The target was a DUF2703 domain-containing protein from Chloroflexota. Its site was a helical patch of aromatic and acidic side chains, bordered by a loop and by strands. The binder was a nanobody (VHH) of 124 residues.

Target sequence: MEKIQFLFIEECPSTEQTWNDLLDCLNILGITIQPERIAIQDDFEAEFHCFQGSPSIKVDGVDLWKRDQAEFHMGYRSYTTPDGLSDRPTQEMLTDQLKLHL

Starting nanobody: QVQLQESGGGLVQAGGSLRLSCAASEHNDSIGIVGWFRQAPGKEREFVAAILLTSDRAYYADSVKGRFTISRDNAKRTQYLQMSSLKPEDTAVYYCAAATPNGSPYNVDSWDYWGQGTQVTVSS

Predicted starting complex, target first:
């Protein structure tokens, strides 16, 4: 694990909670890598990053919940959680995915 | 190592057209985007146009939209910049570039491979 990227849209209401959950997960796991915040501002940036919607987390260039997509654009994504569809992952989901990269 | 070589630069009168070419020395599967930057004397290198290799979608700087067209020929590992309605302010050294996506596409530091540059001069 060399690089962690947090990708978001400025208007995304889930940004700060997801960011804080990410920081908490990294601290609990003893991961000292500082995640980079990347604000996606247009469709060109979305395509350049293979952005799957706000918010997203990538480890070493790969989205933690990667789905096959032909096109990438500005937008939001949904997460399937134990409590149903959500606009952000749970802290447990983040922790479980990050553990797979240790 | 991928090496990029531009051609097609030159002197043209305002309102004229030029077509730039950029050939890659070899294939590299990790490259996902190719494009063009330009640098006028005393200015920083700036983004001009790019095309995504997976989708063929093209993106342009506002200053060139409607006048420039980027395209590519996969079989020849070559990209092209068709420049029309040229203005004196388009005078610059034009660089082709290629990248594996990382950071901002508008930032020169996000691009991994560069050509040597070709001069375009637009006279009034």
């Amino acid at each position: 694990m060399e690089k962690i990227q947090f990708l978001f849209i400025e208007e995304c209401p889930s940004t700060e909670q997801t960011w804080n959950d990410l920081l908490d997960c990294l601290n609990i796991l003893g991961i000292t890598i500082q995640p980079e915040r990347i604000a996606i501002q247009d469709d060109f940036e979305a395509e350049f990053h293979c952005f799957q919607g706000s918010p997203s987390i990538k480890v070493d260039g790969v989205d933690l919940w990667k789905r096959d997509q032909a096109e990438f654009h500005m937008g939001y994504r949904s997460y399937t959680t134990p409590d149903g569809l959500s606009d952000r992952p749970t802290q447990e989901m983040l922790t479980d995915q990050l553990k797979l990269h240790l | 190592q991928v090496q990029l070589q531009e051609s097609g630069g030159g002197l043209v009168q305002a309102g004229g057209s030029l077509r730039l070419s950029c050939a890659a020395s070899e294939h590299n599967d990790s490259i996902g985007i190719v494009g063009w930057f330009r640098q006028a004397p005393g200015k920083e290198r700036e983004f001009v146009a790019a095309i995504l290799l997976t989708s063929d979608r093209a993106y342009y700087a506002d200053s060139v939209k409607g006048r420039f067209t980027i395209s590519r020929d996969n079989a020849k590992r070559t990209q092209y910049l068709q420049m029309s309605s040229l203005k004196p302010e388009d005078t610059a050294v034009y660089y082709c570039a290629a990248a594996t996506p990382n950071g901002s596409p508008y930032n020169v530091d996000s691009w991994d491979y560069w050509g040597q540059g070709t001069q375009v001069t637009v006279s009034s």

Every structure and binding outcome here was computed, and nothing was measured. Residues are numbered sequentially along each chain, not by an antibody scheme.

Initially, the binder's Ile33 in CDR1 and Pro105 in CDR3 each touched target Phe44 and Phe48, while Arg57 in CDR2 formed a salt bridge with target Glu47. Each trial mutated the best nanobody so far, called the parent, and only an improvement replaced it.

Trial 1 combined Ile33Pro and Tyr106Phe. Ile33 lay against the target's two phenylalanines, while Tyr106 in CDR3 touched target Asp42, Phe44 and Glu45 and hydrogen-bonded to Asp42. Predicted binding was much weaker, and no reliable complex emerged. Proline may have distorted the backbone, or the tyrosine hydroxyl may have been needed.

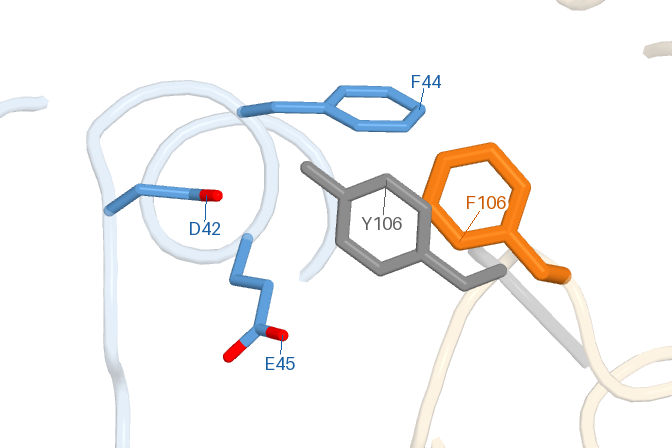
Tyr106Phe is shown with the old side chain gray, the new one orange, and target Asp42, Phe44 and Glu45 blue. In every panel, a dashed line is a polar contact in that particular model; some don't hold up in repeat predictions, and the text doesn't count them.

Trial 2 paired Tyr59Trp in CDR2 with Gly103Arg in CDR3. Tyr59 touched target Asp43, Phe44 and Glu47, hydrogen-bonding to the last, and the Gly103 backbone bonded to target His49. Predicted affinity was far lower, and the binder could not be placed with confidence. Either larger side chain might have crowded the interface.

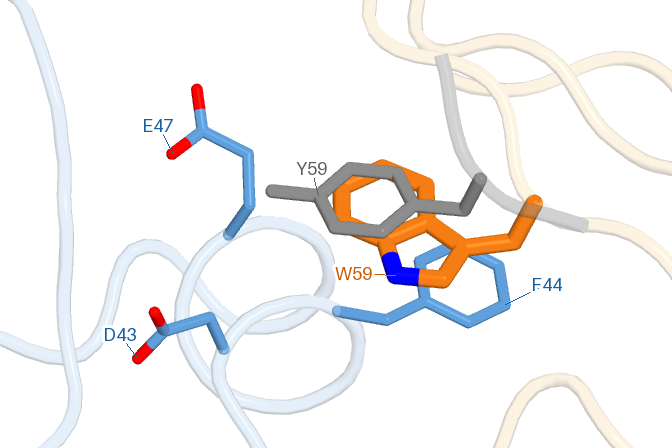
Tyr59Trp is shown with target Asp43, Phe44 and Glu47.

Trial 3 changed the same tyrosine alone, as Tyr59Lys. Predicted binding became much stronger, and this variant became the parent. Lys59 still touched target Phe44 and formed a salt bridge with Asp42. The binder's Leu52 and Arg57 also gained contact with Phe44, while its framework Phe47 lost it. A flexible, positive side chain probably suited this acidic edge.

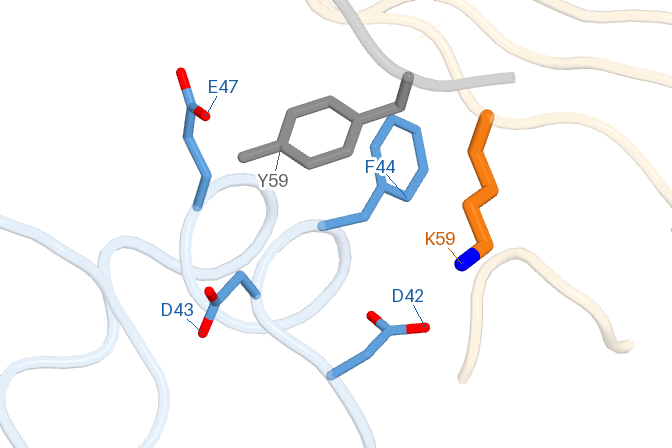
Tyr59Lys is shown with target Asp42, Asp43, Phe44 and Glu47.

Trial 4 introduced Lys59His and Pro101Val. Lys59 held the new salt bridge, while Pro101 in CDR3 touched target Phe48 and made backbone hydrogen bonds to Lys3 and Gln5. Predicted affinity fell sharply. His59 kept contact with target Phe44 but lost the bridge, and Val101 touched target Phe48 and His49 without the backbone bonds. Either loss could have contributed.

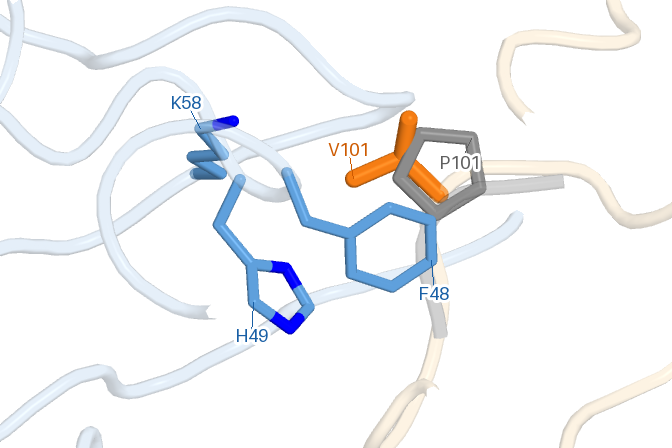
Pro101Val is shown with target Phe48, His49 and Lys58.

Trial 5 made Thr54Ala and Gly103Ser. Thr54 in CDR2 only grazed target Glu47, whereas the Gly103 backbone bonded to target Glu36 and His49. The result was much weaker predicted binding. Ala54 had no persistent contact, and Ser103 still bonded to both partners, so the contacts did not explain the drop.

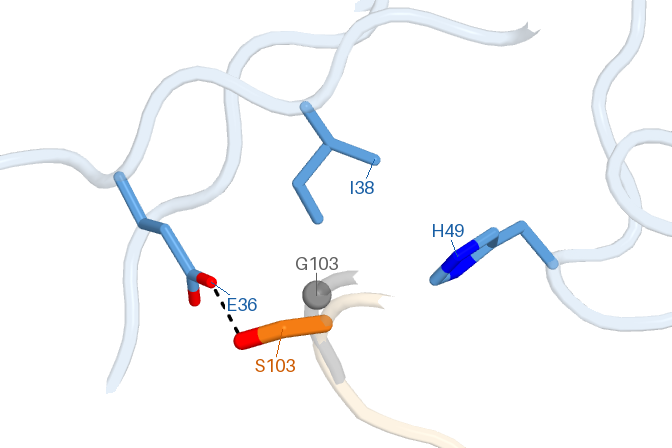
Gly103Ser is shown with target Glu36, Ile38 and His49.

In trial 6, Lys59Trp and Tyr106Ala replaced two residues that engaged target Asp42 and Phe44. Predicted affinity was far lower, with no dependable binding geometry. Losing both the salt bridge and the hydroxyl directed at Asp42 was a plausible cause.

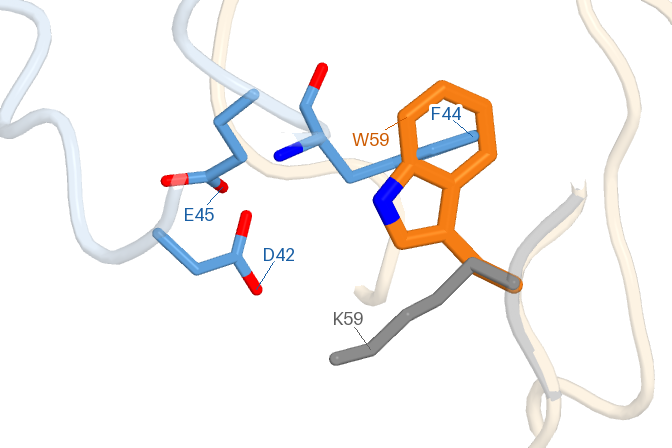
Lys59Trp is overlaid on the parent's pose beside target Asp42, Phe44 and Glu45.

Trial 7 tested Tyr106Leu alone, replacing the ring that met target Asp42, Phe44 and Glu45. Predicted binding weakened greatly. Leu106 made no lasting contact, and the binder's Ala50 lost touch with target Phe44. Hydrophobicity alone seemed insufficient, since leucine lacks tyrosine's reach, flat face and hydroxyl.

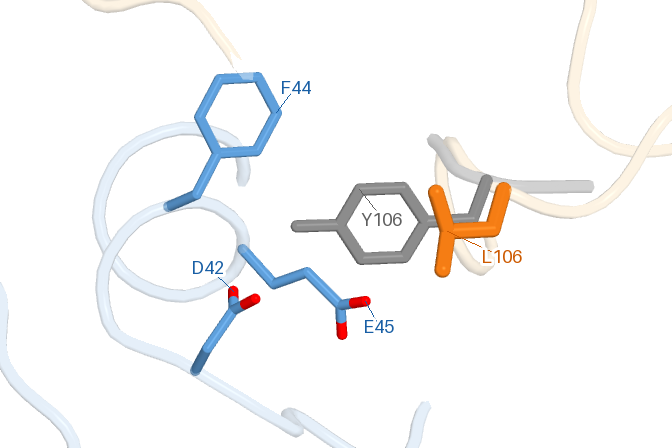
Tyr106Leu is shown with target Asp42, Phe44 and Glu45.

Trial 8 joined Leu52Arg to Pro101Asn. Leu52 in CDR2 rested against target Phe44, Glu47 and Phe48, and Pro101 against target Phe48. Predicted affinity dropped steeply, and the binder's placement was uncertain. Putting polar groups against the aromatic patch was probably costly, though the mutations were not separated.

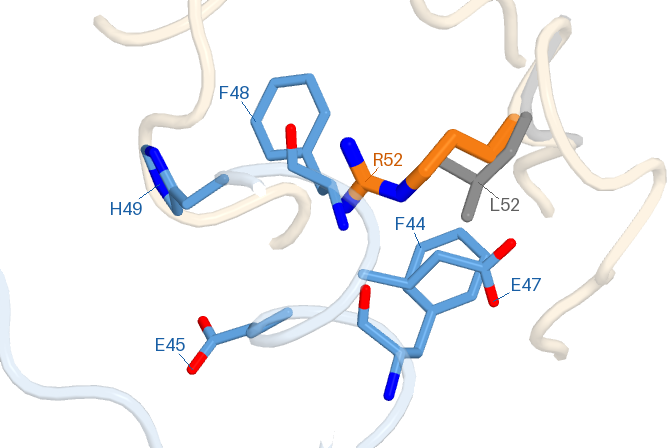
Leu52Arg is overlaid on the parent's pose beside target Phe44, Glu45, Glu47, Phe48 and His49.

In trial 9, Arg57Phe replaced a residue that touched target Asp43 and Phe44 and paired with Glu47. Predicted binding was about the same, so arginine stayed. Phe57 lay against all three residues, suggesting that ring packing could compensate for this salt bridge.

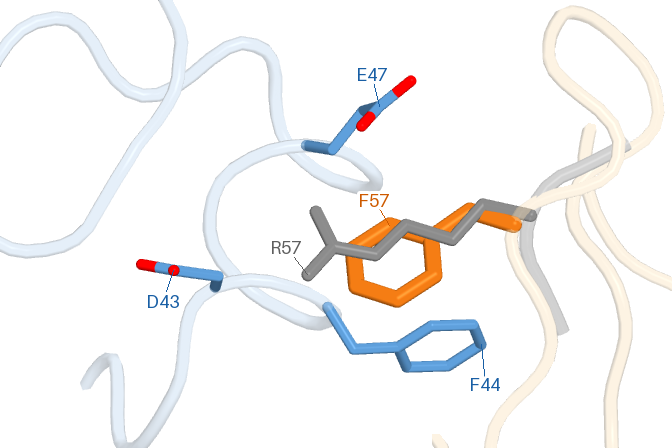
Arg57Phe is shown with target Asp43, Phe44 and Glu47.

Trial 10 changed CDR3 neighbors with Pro101Phe and Asn102Arg. Pro101 engaged target Lys3, Gln5 and Phe48, while Asn102 only brushed target Gln5, Glu36, Phe48 and His49. Predicted affinity was higher, and both mutations were carried forward. Phe101 kept the Phe48 contact and the backbone bond to Gln5, though not to Lys3, and Arg102 remained peripheral. The contacts offered no clear reason for the gain.

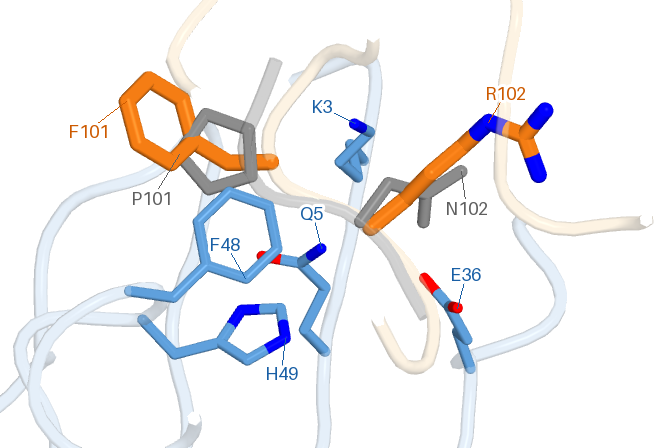
Pro101Phe and Asn102Arg are shown with target Lys3, Gln5, Glu36, Phe48 and His49.

Trial 11 combined Leu52Gln, at the leucine touching target Phe44, Glu47 and Phe48, with Arg102Leu at the rim. Predicted binding was far weaker, and no convincing complex formed. As in trial 8, a polar residue at position 52 may have suited the phenylalanines poorly, although the second mutation could have contributed.

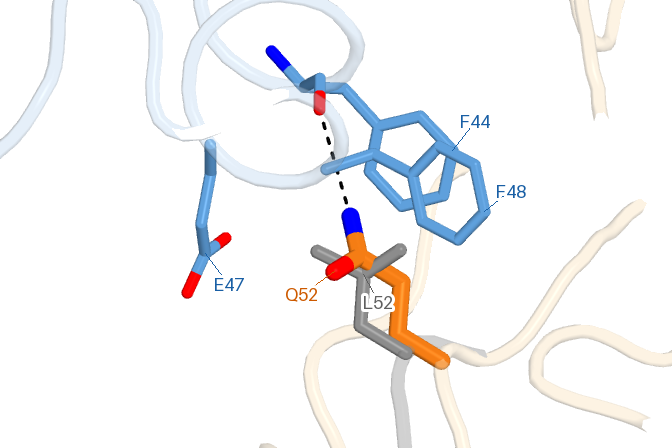
Leu52Gln is shown with target Phe44, Glu47 and Phe48.

Trial 12 made Phe101Ile and Arg102His, replacing a partner of target Gln5 and Phe48 and its loosely engaged neighbor. Predicted binding was stronger, making this the new parent. Ile101 touched target Phe48 and His49 and made backbone bonds to both Lys3 and Gln5, while His102 stayed marginal. The branched side chain may have seated the loop better, but neither mutation could be credited alone.

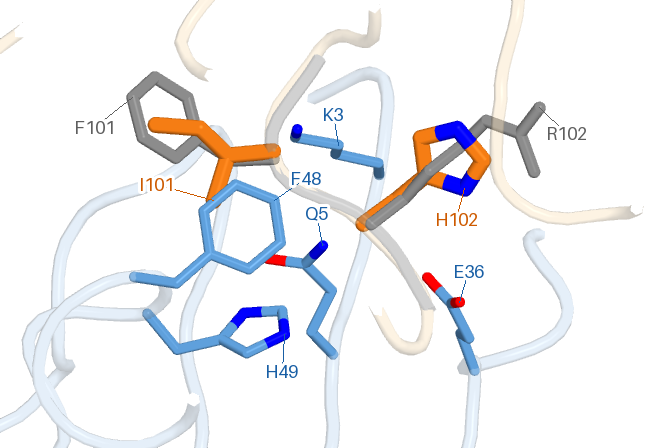
Phe101Ile and Arg102His are shown with target Lys3, Gln5, Glu36, Phe48 and His49.

Trial 13 applied Leu52His to the leucine lying against target Phe44, Glu47 and Phe48. Much lower predicted affinity followed. His52 kept those contacts and bonded to the Phe44 backbone, and new hydrogen bonds appeared elsewhere. However, the binder's Ile101 and Gly103 lost their backbone bonds to target Gln5 and Glu36. The binder apparently shifted at the expense of CDR3.

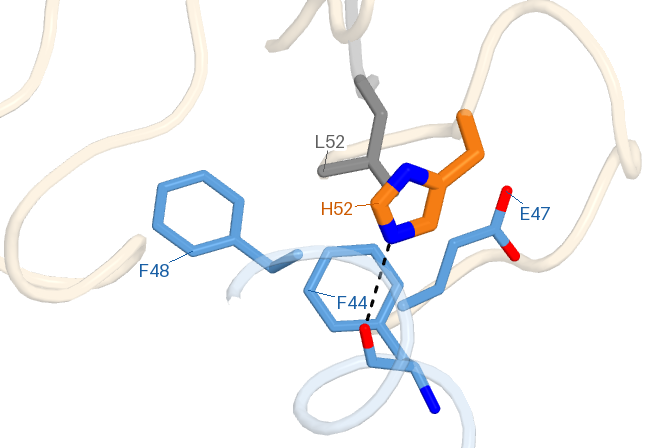
Leu52His is shown with target Phe44, Glu47 and Phe48.

In trial 14, Ile101Pro restored the starting residue where isoleucine engaged target Lys3, Gln5, Phe48 and His49. Predicted affinity was essentially unchanged, and the parent was kept. Pro101 retained the Gln5 bond and the Phe48 contact. Isoleucine's extra contacts thus seemed dispensable, hinting that the binder's His102 had contributed to the earlier gain.

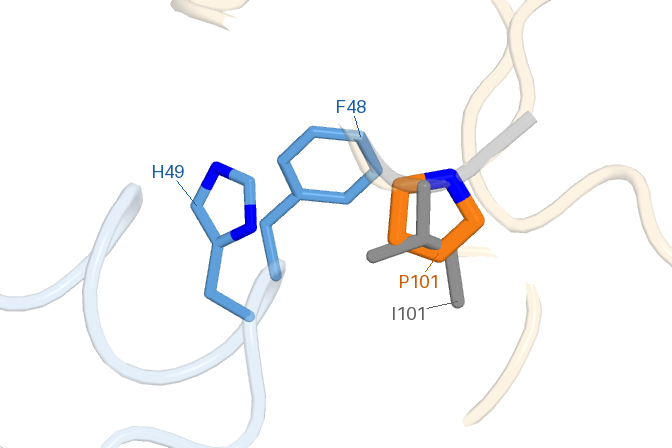
Ile101Pro is shown with target Phe48 and His49.

Trial 15 paired Ile33Leu with Leu52His, at positions that both touched target Phe44 and Phe48. Predicted binding was much weaker. Both new residues still met the rings, but the CDR3 bonds to target Gln5 and Glu36 disappeared, as with Leu52His alone. The histidine was probably sufficient to cause the loss.

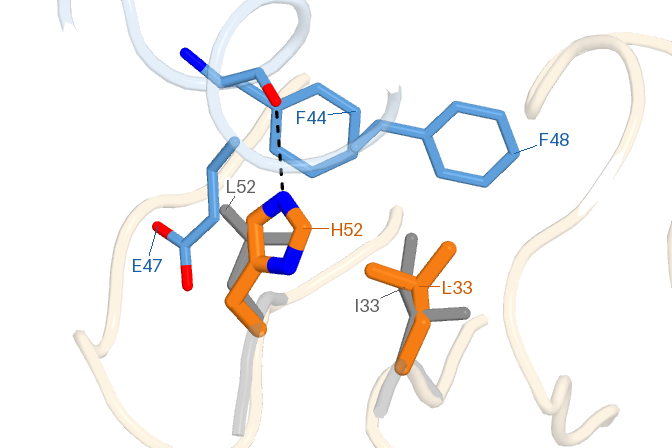
Leu52His and Ile33Leu are shown with target Phe44, Glu47 and Phe48, with the parent overlaid on the new pose.

Trial 16 isolated Ile33Leu, at the same contact with the target's phenylalanines. Predicted binding stayed level, and isoleucine was retained. Leu33 touched both rings, so either aliphatic shape appeared to serve.

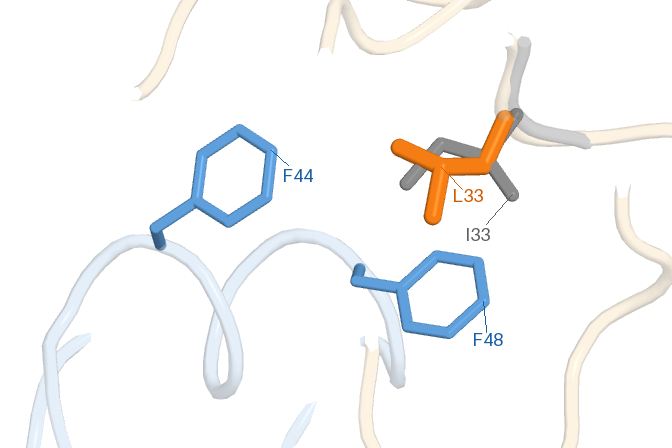
Ile33Leu is shown with target Phe44 and Phe48.

In trial 17, Gly103Val altered the residue whose backbone bonded to target Glu36 and His49. Predicted affinity was far lower. Val103 lost both bonds and merely skimmed target Lys3 and Phe48, while the binder's Leu52 parted from Phe48. Glycine's small size and backbone freedom probably allowed a close approach that valine prevented.

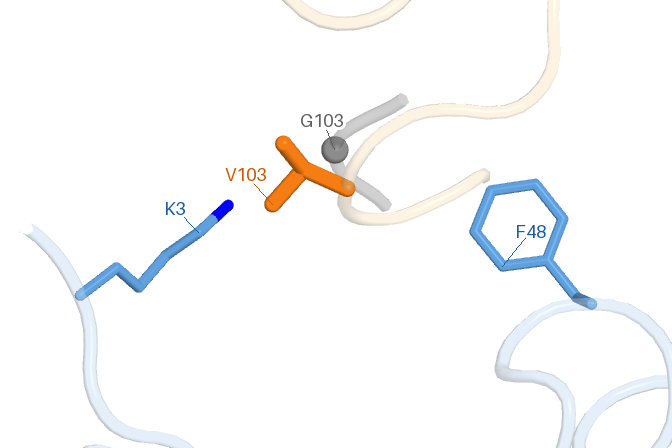
Gly103Val is shown with target Lys3 and Phe48, with the parent overlaid on the new pose.

Trial 18 combined Ile33Leu, facing the target's phenylalanines, with Gly103Val, facing its Glu36 and His49. Predicted binding weakened severely, leaving no trustworthy arrangement to inspect. The single mutations pointed to valine as the main cause.

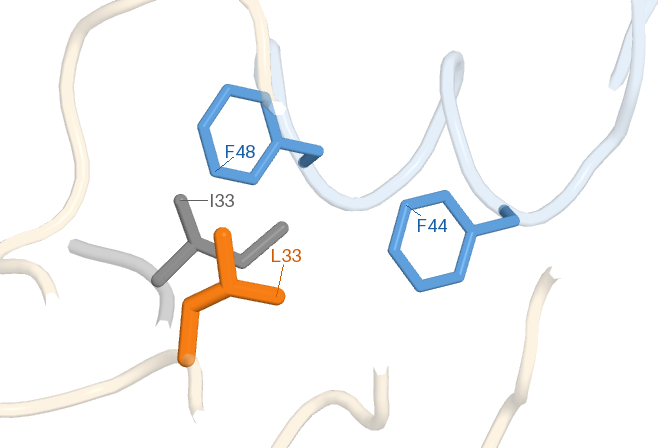
Ile33Leu is shown with target Phe44 and Phe48.

Trial 19 brought together Leu52His and Ile101Pro, replacing two residues that touched target Phe48. Predicted affinity was lower, and the parent stood. His52 again bonded to the backbone of target Phe44 and Pro101 touched Phe48, but binder positions 101 and 103 lost their backbone bonds to the target. Histidine again appeared to unsettle CDR3, though the contacts did not explain why the penalty was milder than in trial 13.

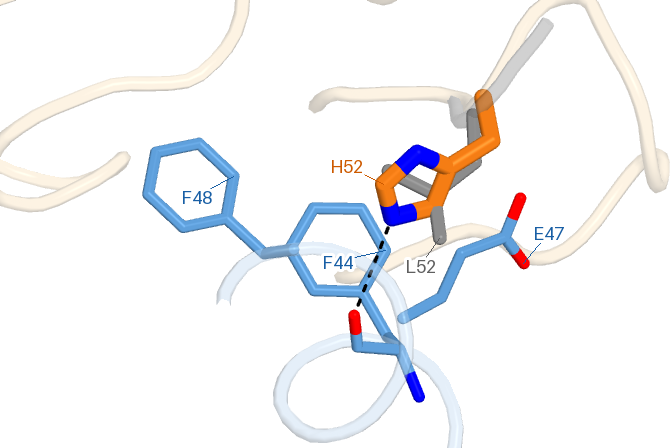
Leu52His is shown with target Phe44, Glu47 and Phe48, with the parent overlaid on the new pose.

The best design came from trial 12. It differed from the start by Tyr59Lys, Pro101Ile and Asn102His, and it had much stronger predicted binding and a confidently modelled interface.

Final nanobody: QVQLQESGGGLVQAGGSLRLSCAASEHNDSIGIVGWFRQAPGKEREFVAAILLTSDRAKYADSVKGRFTISRDNAKRTQYLQMSSLKPEDTAVYYCAAATIHGSPYNVDSWDYWGQGTQVTVSS

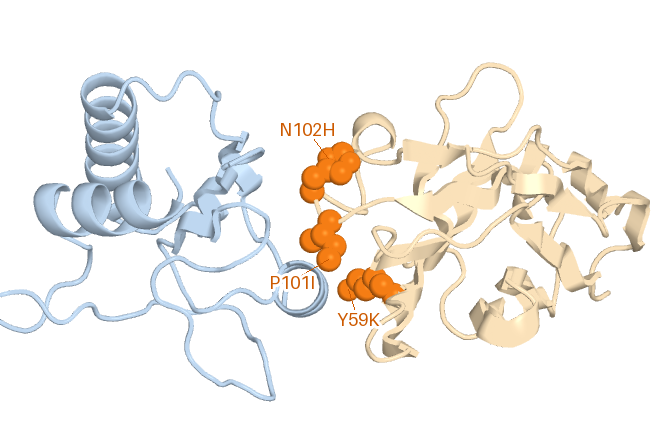
The final complex is shown with the target pale blue, the binder pale orange, and side chains that differ from the start as orange spheres.

Overall, the predictions favored a binder that covered target Phe44 and Phe48 with nonpolar side chains and met the surrounding acids with positive or hydrogen-bonding groups. The binder's Ile33, Ala50, Leu52, Ile101 and Pro105 supplied the cover, with leucine tolerated at 33 and proline at 101. Its Lys59, the clearest single gain, and Tyr106 engaged target Asp42, while position 57 accepted arginine or phenylalanine. In CDR3, glycine at 103 supported backbone bonds to target Glu36 and His49, and histidine at 102 accompanied the best results despite making little contact.

The predictions disfavored polar residues at binder position 52, the loss of tyrosine at 106 and a side chain at 103, although only histidine, leucine and valine, respectively, were tested there alone. They also favored lysine over the aromatic residues tried at 59. Extra hydrogen bonds around CDR2 brought no net predicted benefit when CDR3 lost backbone bonds to the target.